# Fitting a Nanobody to a DUF2533 Family Protein

The target is a DUF2533 family protein from Bacillaceae, possibly one domain of a longer chain. The binder is a nanobody, numbered sequentially from its first residue.

Target: MSVHQAISGQIEKRLLKEKEFLALDLRREEAIEETLTQAKKDPGEISVQRINQITKEMNQIAAQYRFPQRKNVTKEMIQSYINRKS

Starting binder: QVQLQESGGGLVQAGGSLRLSCAASGSILSLRPMGWYRQAPGKEREFVAGIDSDGSTYYADSVKGRFTISRDNAKNTVYLQMNSLKPEDTAVYYCAVIRGFAGSLSGASPEDVYYWGQGTQVTVSS

Predicted starting complex, target first:
């Protein structure tokens, strides 16, 4: 394998990981939307576990490729959103 | 379902100031990148400013030093303070939920937006 081919392979791997990170980012946004909807229906049963499982996967990729870190979501953040006056 | 509602647009003379607001429902703005884009007549929609969840801010070169993006987490609202306005700033301004990291992962292209607002007209007269 030439040096040129090795460099091209690293560029391709980074681009694939960017796409993976962005797909997780969309899934995380969808999980947040779902959580907000369910929390409005049942404020006593808020779960952030699905959101934070996705957040963990994103942060593992981000640490390896120096992408941005994402915050864990807390139940307090969800409750504060629900309690805001609109 | 994410909804973004802009306000604060209008007519202003060159050198003036405006503050745009973007209120969100269905999303928590502090948890992900948000931004402002604009579209002038006959031109493509372009990035103006972005704010990431950690509070880092990013600006198009054409607005650096004149525009400031900020966020009020308690109100779930993002702002764009526009100072020293020029006729070339005339455009419809859109609030956006941005996928990824606006500055490094996907750039600031309109294709990097998950959700758009309805837009608010800003007109700067000379």
């Amino acid at each position: 394998m030439s040096v040129h081919q090795a460099i091209s392979g690293q560029i391709e791997k980074r681009l694939l990981k960017e796409k993976e990170f962005l797909a997780l980012d969309l899934r995380r946004e969808e999980a947040i939307e779902e959580t907000l909807t369910q929390a409005k229906k049942d404020p006593g049963e808020i779960s952030v576990q699905r959101i934070n499982q996705i957040t963990k996967e994103m942060n593992q990729i981000a640490a390896q490729y120096r992408f941005p870190q994402r915050k864990n979501v807390t139940k307090e953040m969800i409750q504060s959103y629900i309690n805001r006056k609109s | 379902q994410v909804q973004l509602q802009e306000s604060g647009g209008g007519l202003v003379q060159a050198g003036g100031s405006l503050r745009l607001s973007c209120a969100a429902s269905g999303s928590i703005l502090s948890l992900r990148p948000m931004g402002w884009y604009r579209q002038a007549p006959g031109k493509e929609r372009e990035f103006v400013a972005g704010i990431d969840s950690d509070g880092s801010t990013y600006y198009a070169d054409s607005v650096k030093g004149r525009f400031t993006i900020s966020r009020d987490n308690a109100k779930n609202t993002v702002y764009l303070q526009m100072n020293s306005l020029k006729p070339e700033d005339t455009a419809v301004y859109y609030c956006a939920v941005i996928r990824g990291f606006a500055g490094s992962l996907s750039g600031a292209s309109p294709e990097d937006v998950y959700y758009w607002g309805q837009g608010t007209q800003v007109t700067v007269s000379s």

In the starting model, the three CDR loops sit against the target's helices and the loop around Pro68 to Lys71. In CDR1, binder Arg32 forms a salt bridge with target Glu29, Leu31 packs on Ile32 and Val73, and Ile28 packs on Leu36, Ile78 and Tyr81. In CDR2, Asp52 pairs with target Arg70. In CDR3, Phe101 packs on Pro68, while Tyr114 and Tyr115 reach Leu26 and Glu33.

Structures and outcomes alike are computed by a prediction model; nothing here has been measured. Each variant is built on the parent, the best design so far. It replaces the parent only if it is predicted to be better; otherwise its swaps are dropped.

## G26K and R99K

Gly26, in CDR1, makes a backbone hydrogen bond to target Tyr81. Arg99, in CDR3, packs on target Leu22. Both become lysine.

It seems that G26K with R99K, placed in the parent, is strongly unfavorable to predicted binding. The model finds no placement it trusts, so the new contacts can't be read. One plausible factor is size: lysine puts a long, charged side chain where glycine had none.

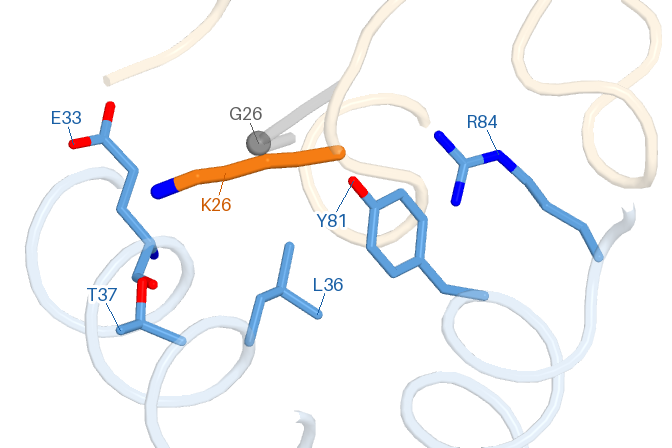
G26K (orange; old residue gray) laid onto the parent's pose, near target Glu33, Leu36, Tyr81 and Arg84 (blue). Throughout, dashed lines are the polar contacts of just the one model drawn; the discussion ignores those that don't recur across predictions.

## R32H, P33S and L105Y

Arg32 holds the CDR1 salt bridge to target Glu29, and its neighbor Pro33 packs on target Arg70. Leu105, in CDR3, has no steady target contact.

R32H, P33S and L105Y vs. the parent (predicted binding): a large advantage to the parent. The variant's pose is too uncertain to interpret. Histidine is usually less positively charged than arginine, so a weaker partner for Glu29 may be part of the problem.

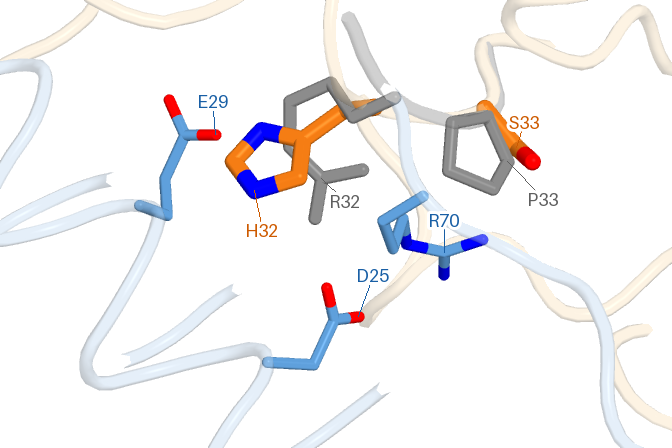
R32H and P33S laid onto the parent's pose, near target Asp25, Glu29 and Arg70.

## G100P and Y115N

Both positions are in CDR3. Gly100 makes backbone hydrogen bonds to target Asp25 and Arg70, and Tyr115 hydrogen-bonds to target Glu33.

Predicted outcome of G100P with Y115N: strongly destabilizes the complex with the target. No dependable pose emerges. Proline is bulkier than glycine, which may not suit a spot where the backbone sits so near the target.

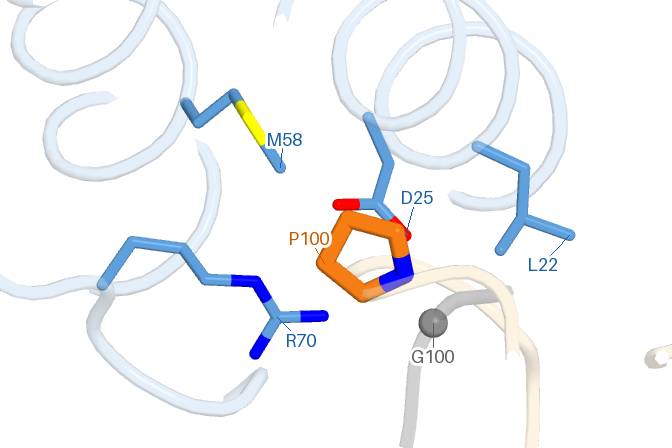
G100P laid onto the parent's pose, near target Leu22, Asp25, Met58 and Arg70.

## L31D, I98R and S104R

Leu31 packs on target Ile32 and Val73 and makes a backbone hydrogen bond to Arg28. Ile98 and Ser104, both in CDR3, have no steady contact with the target.

L31D, I98R and S104R in the binder: likely a much poorer binder than the parent, by prediction. The interface can't be modelled with confidence. Aspartate is charged where leucine was greasy, a likely poor match for Ile32 and Val73, though the two new arginines could also contribute.

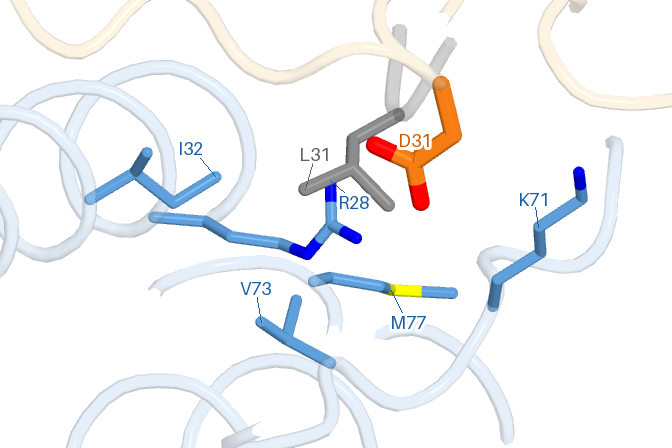
L31D laid onto the parent's pose, near target Arg28, Ile32, Lys71, Val73 and Met77.

## I28V, L31I and G100A

These are small changes in size. Ile28 packs on target Leu36, Ile78 and Tyr81; Leu31 and Gly100 have the roles described above.

This trio is worth a look, because it greatly impairs predicted binding to the target. Again the model can't settle the complex. All three swaps keep the side chains nonpolar, so the contacts don't explain so large a drop.

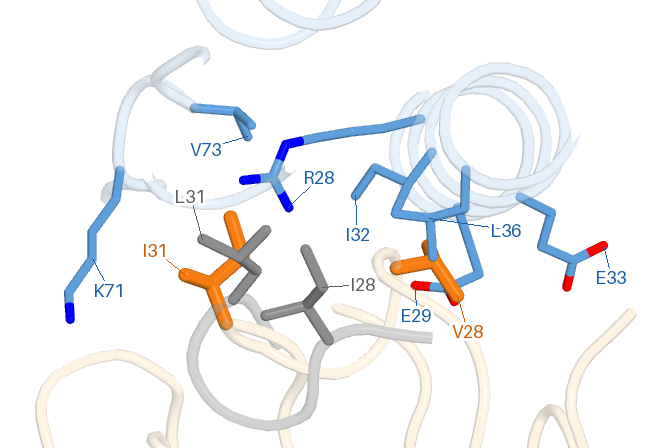
I28V and L31I laid onto the parent's pose, near target Arg28, Glu29, Ile32, Leu36 and Val73.

## S27L, I28F and L105N

Ser27, in CDR1, lightly touches target Glu29, Leu36 and Tyr81. Beside it, Ile28 packs on the greasy Leu36, Ile78 and Tyr81 patch. Leu105 still has no steady contact.

For the S27L, I28F and L105N variant, the predicted binding affinity declines sharply. Its arrangement is unresolved. Leucine and phenylalanine are both larger than the residues they replace, so crowding in CDR1 is possible.

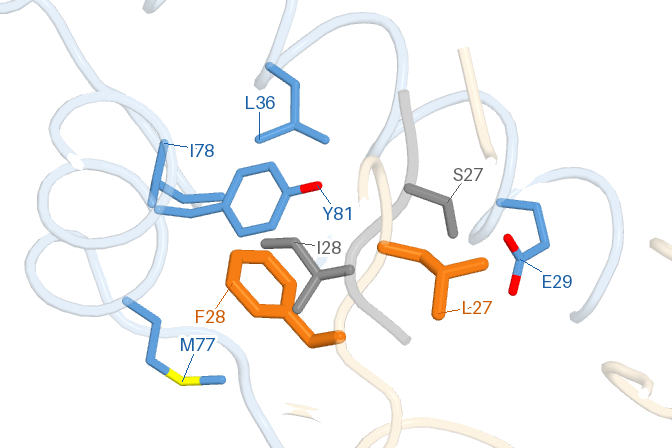
S27L and I28F near target Glu29, Leu36, Met77, Ile78 and Tyr81.

## S30Y and Y114R

Ser30, in CDR1, only grazes target Lys71. Tyr114, in CDR3, packs on target Asp25 and Leu26, and its side chain hydrogen-bonds to the backbone of Leu26.

It seems that S30Y with Y114R, placed in the parent, is favorable to predicted binding. Arg114 now packs on target Glu29 and forms a salt bridge with Glu33, while Tyr30 makes light contact with Met77. Arg99 loses its packing on Leu22. A positive charge facing acidic residues is a likely contributor, but the pair was not separated. Both swaps carry forward in the new parent.

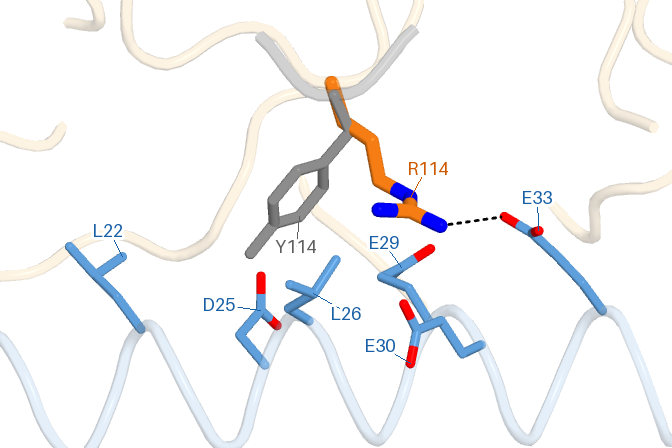
Y114R near target Asp25, Leu26, Glu29, Glu30 and Glu33.

## D52N, A102V and S106K

Asp52, in CDR2, forms a salt bridge with target Arg70. In CDR3, Ala102 lightly touches target Glu18 and Phe67, and Ser106 has no steady contact.

D52N, A102V and S106K vs. the parent (predicted binding): a large advantage to the parent. The binder shifts, and none of the three new residues keeps a steady target contact. Gly100 loses its hydrogen bond to Asp25, and Arg114 its packing on Glu29. Asparagine has no charge to pair with Arg70, which may matter here.

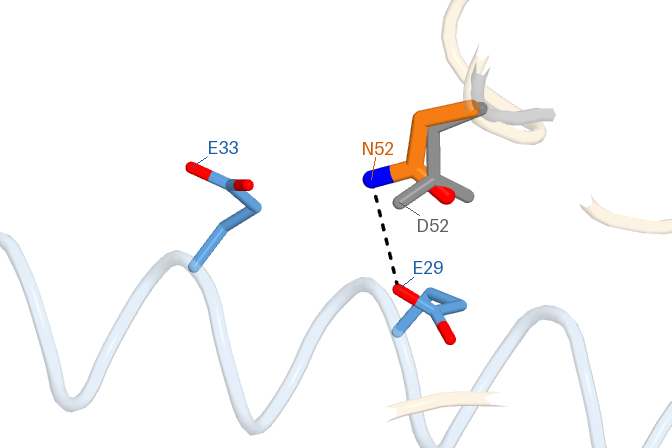
D52N, with the old binder laid onto the new pose, near target Glu29 and Glu33.

## I98F, F101I and A102H

All three lie in CDR3. Phe101 packs on target Pro68, Ala102 grazes Glu18 and Phe67, and Ile98 makes no steady contact.

Predicted outcome of I98F, F101I and A102H: strongly destabilizes the complex with the target. The pose is not reliable enough to show new contacts. Isoleucine lacks the aromatic ring that phenylalanine offers Pro68, one possible reason.

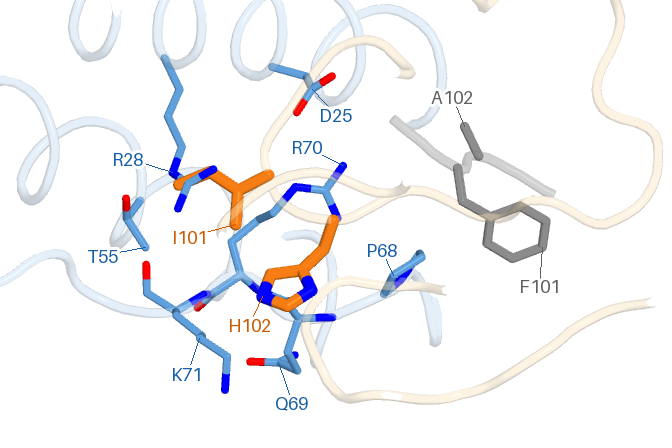
F101I and A102H laid onto the parent's pose, near target Asp25, Pro68, Gln69, Arg70 and Lys71.

## Y30L, R99Y and R114Q

Tyr30 lightly touches target Met77, and Arg99 does the same with Leu22 and Asp25. Arg114 holds the salt bridge to Glu33 and packs on Glu29.

Y30L, R99Y and R114Q in the binder: likely a much poorer binder than the parent, by prediction. The model loses its grip on the complex. Glutamine is neutral and can't replace arginine's salt bridge, a probable part of the cost.

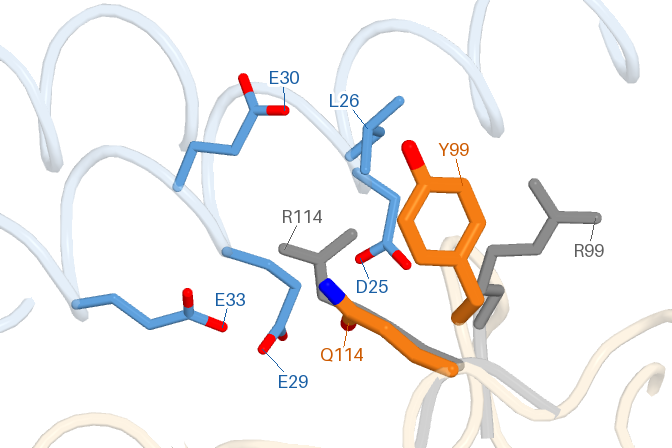
R99Y and R114Q laid onto the parent's pose, near target Asp25, Leu26, Glu29, Glu30 and Glu33.

## G26Y, L31W and P33E

This variant changes three CDR1 positions. Gly26 bonds through its backbone to target Tyr81, Leu31 now packs on Val73 and keeps its backbone bond to Arg28, and Pro33 lightly touches Arg70.

The trio is worth a look, because it greatly impairs predicted binding to the target. No clear interface remains to inspect. Tyrosine and tryptophan are far bulkier than glycine and leucine, so this stretch of CDR1 may lack room for them.

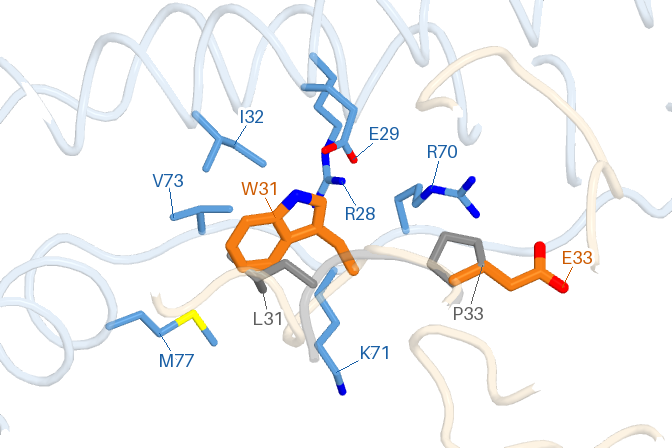
L31W and P33E laid onto the parent's pose, near target Arg28, Ile32, Arg70, Lys71 and Val73.

## R32Y and P33E

Arg32 packs on target Glu29 as well as forming its salt bridge. Pro33 sits lightly against Arg70, where a glutamate might be expected to find an opposite charge.

For the R32Y and P33E variant, the predicted binding affinity declines sharply. The model gives no firm position for either new side chain. Tyrosine is neutral, so the charge pairing with Glu29 would be gone.

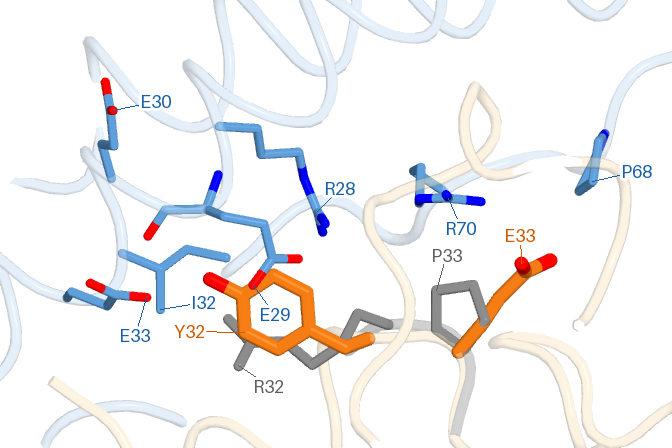
R32Y and P33E laid onto the parent's pose, near target Glu29, Glu30, Glu33, Pro68 and Arg70.

## S27L and R32Y

Ser27 lightly touches target Leu36 and Tyr81, and Arg32 has its two-part contact with Glu29.

It seems that S27L with R32Y, placed in the parent, is strongly unfavorable to predicted binding. This time the contacts are readable. Tyr32 still packs on Glu29 but has no salt bridge, and Leu27 only grazes Tyr81. Arg114 gains a salt bridge with Glu29, yet Val2 loses its packing on Glu33 and Ala24 its backbone hydrogen bond to Arg84. Packing alone seems a poor substitute for charge at position 32.

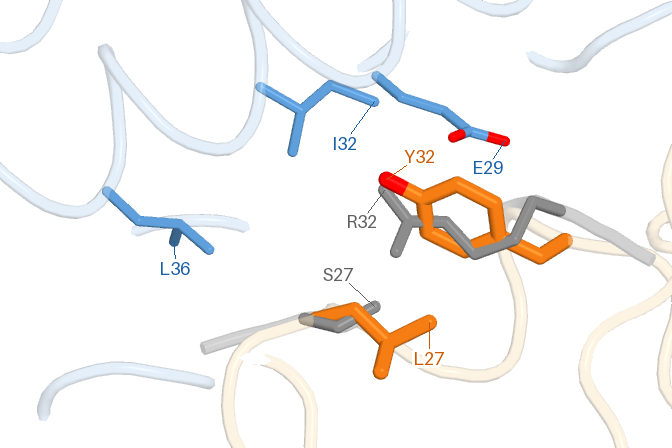
S27L and R32Y near target Glu29, Ile32 and Leu36.

## S27R, P33Q and F101L

Ser27 and Pro33 make only light contacts, to Leu36 and Tyr81 and to Arg70 respectively. Phe101 packs on target Pro68.

S27R, P33Q and F101L vs. the parent (predicted binding): a large advantage to the parent. The predicted pose is too vague to trace. Leucine is greasy but not aromatic, which may weaken the match to Pro68.

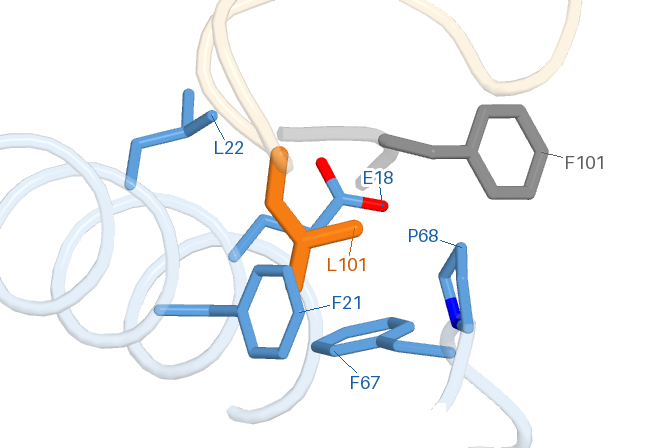
F101L laid onto the parent's pose, near target Glu18, Phe21, Leu22, Phe67 and Pro68.

## G100L and A102G

Gly100 makes a backbone hydrogen bond to target Asp25. Ala102 lightly touches Glu18 and Phe67.

Predicted outcome of G100L with A102G: strongly destabilizes the complex with the target. The binding mode is left undefined. Leucine is much larger than glycine, so a clash near Asp25 is plausible.

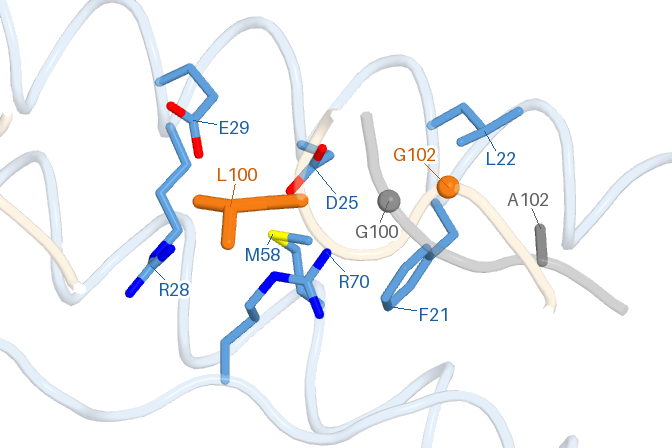
G100L and A102G laid onto the parent's pose, near target Phe21, Leu22, Asp25, Met58 and Arg70.

## L31G, R32W and G103A

Leu31 packs on Val73, Arg32 pairs with Glu29, and Gly103, in CDR3, grazes Phe67.

L31G, R32W and G103A in the binder: likely a much poorer binder than the parent, by prediction. No trustworthy contacts survive. Tryptophan is large but uncharged, so it can't restore the salt bridge to Glu29.

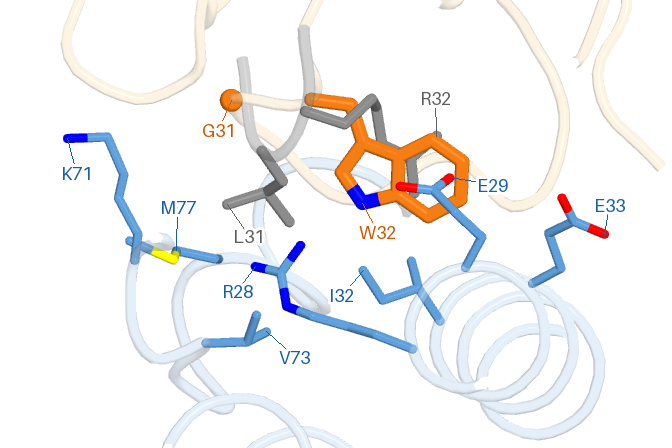
L31G and R32W laid onto the parent's pose, near target Arg28, Glu29, Ile32, Lys71 and Val73.

## D52N, A102V and L105K

D52N and A102V return, now with L105K in place of S106K. Asp52 pairs with target Arg70, Ala102 grazes Glu18 and Phe67, and Leu105 has no steady contact.

The trio is worth a look, because it improves predicted binding to the target. Asn52 gives up the salt bridge but packs on Pro68. Val102 and Lys105 make no steady contact. Elsewhere, Tyr30 gains packing on Lys71, Asp54 on Pro68, and Phe101 on Phe21. The contacts don't show why this set succeeds where the S106K set did not. All three swaps carry forward.

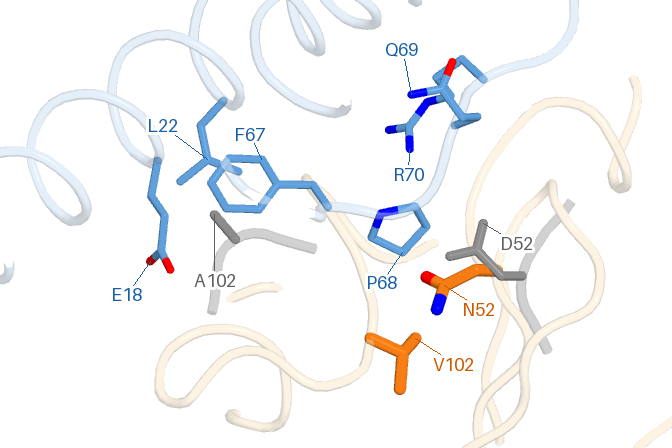
D52N and A102V near target Glu18, Leu22, Phe67, Pro68 and Arg70.

## The final design

The best design overall is this last variant, which carries S30Y, D52N, A102V, L105K and Y114R. It is predicted to be far better than the start, with moderate confidence in its interface.

Final binder: QVQLQESGGGLVQAGGSLRLSCAASGSILYLRPMGWYRQAPGKEREFVAGINSDGSTYYADSVKGRFTISRDNAKNTVYLQMNSLKPEDTAVYYCAVIRGFVGSKSGASPEDVRYWGQGTQVTVSS

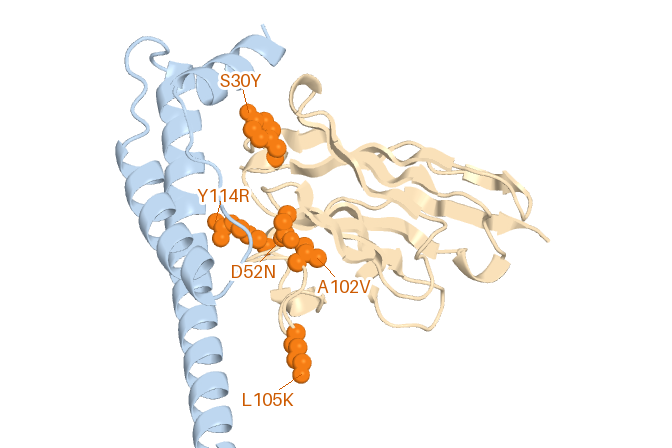
The whole final complex, target pale blue and binder pale orange, with side chains that differ from the start as orange spheres.

## What this target wants from a binder

The predictions favor positive charge against the target's acidic helix face. Arg32 pairs with Glu29 and Arg114 with Glu33; histidine, tyrosine and tryptophan at 32, and glutamine at 114, all appear in much poorer variants.

They also favor a greasy, well-sized CDR1. Keep Ile28 against Leu36, Ile78 and Tyr81, and Leu31 against Val73. Even close relatives at these positions appear only in losing sets. Phe101 looks best left aromatic, facing Phe21, Phe67 and Pro68.

Glycine is the safer choice at 26 and 100, where the backbone bonds to the target and every larger residue tried came with a steep loss. Pro33 is also best kept: serine, glutamate and glutamine all fared badly in company, even though glutamate might have suited Arg70.

Position 52 is less settled. Asparagine appears in both a losing and a winning set, so its value seems to depend on its companions; S106K is best avoided alongside D52N and A102V. Nearly every lesson here comes from combined swaps, so single-residue tests would be the natural next check.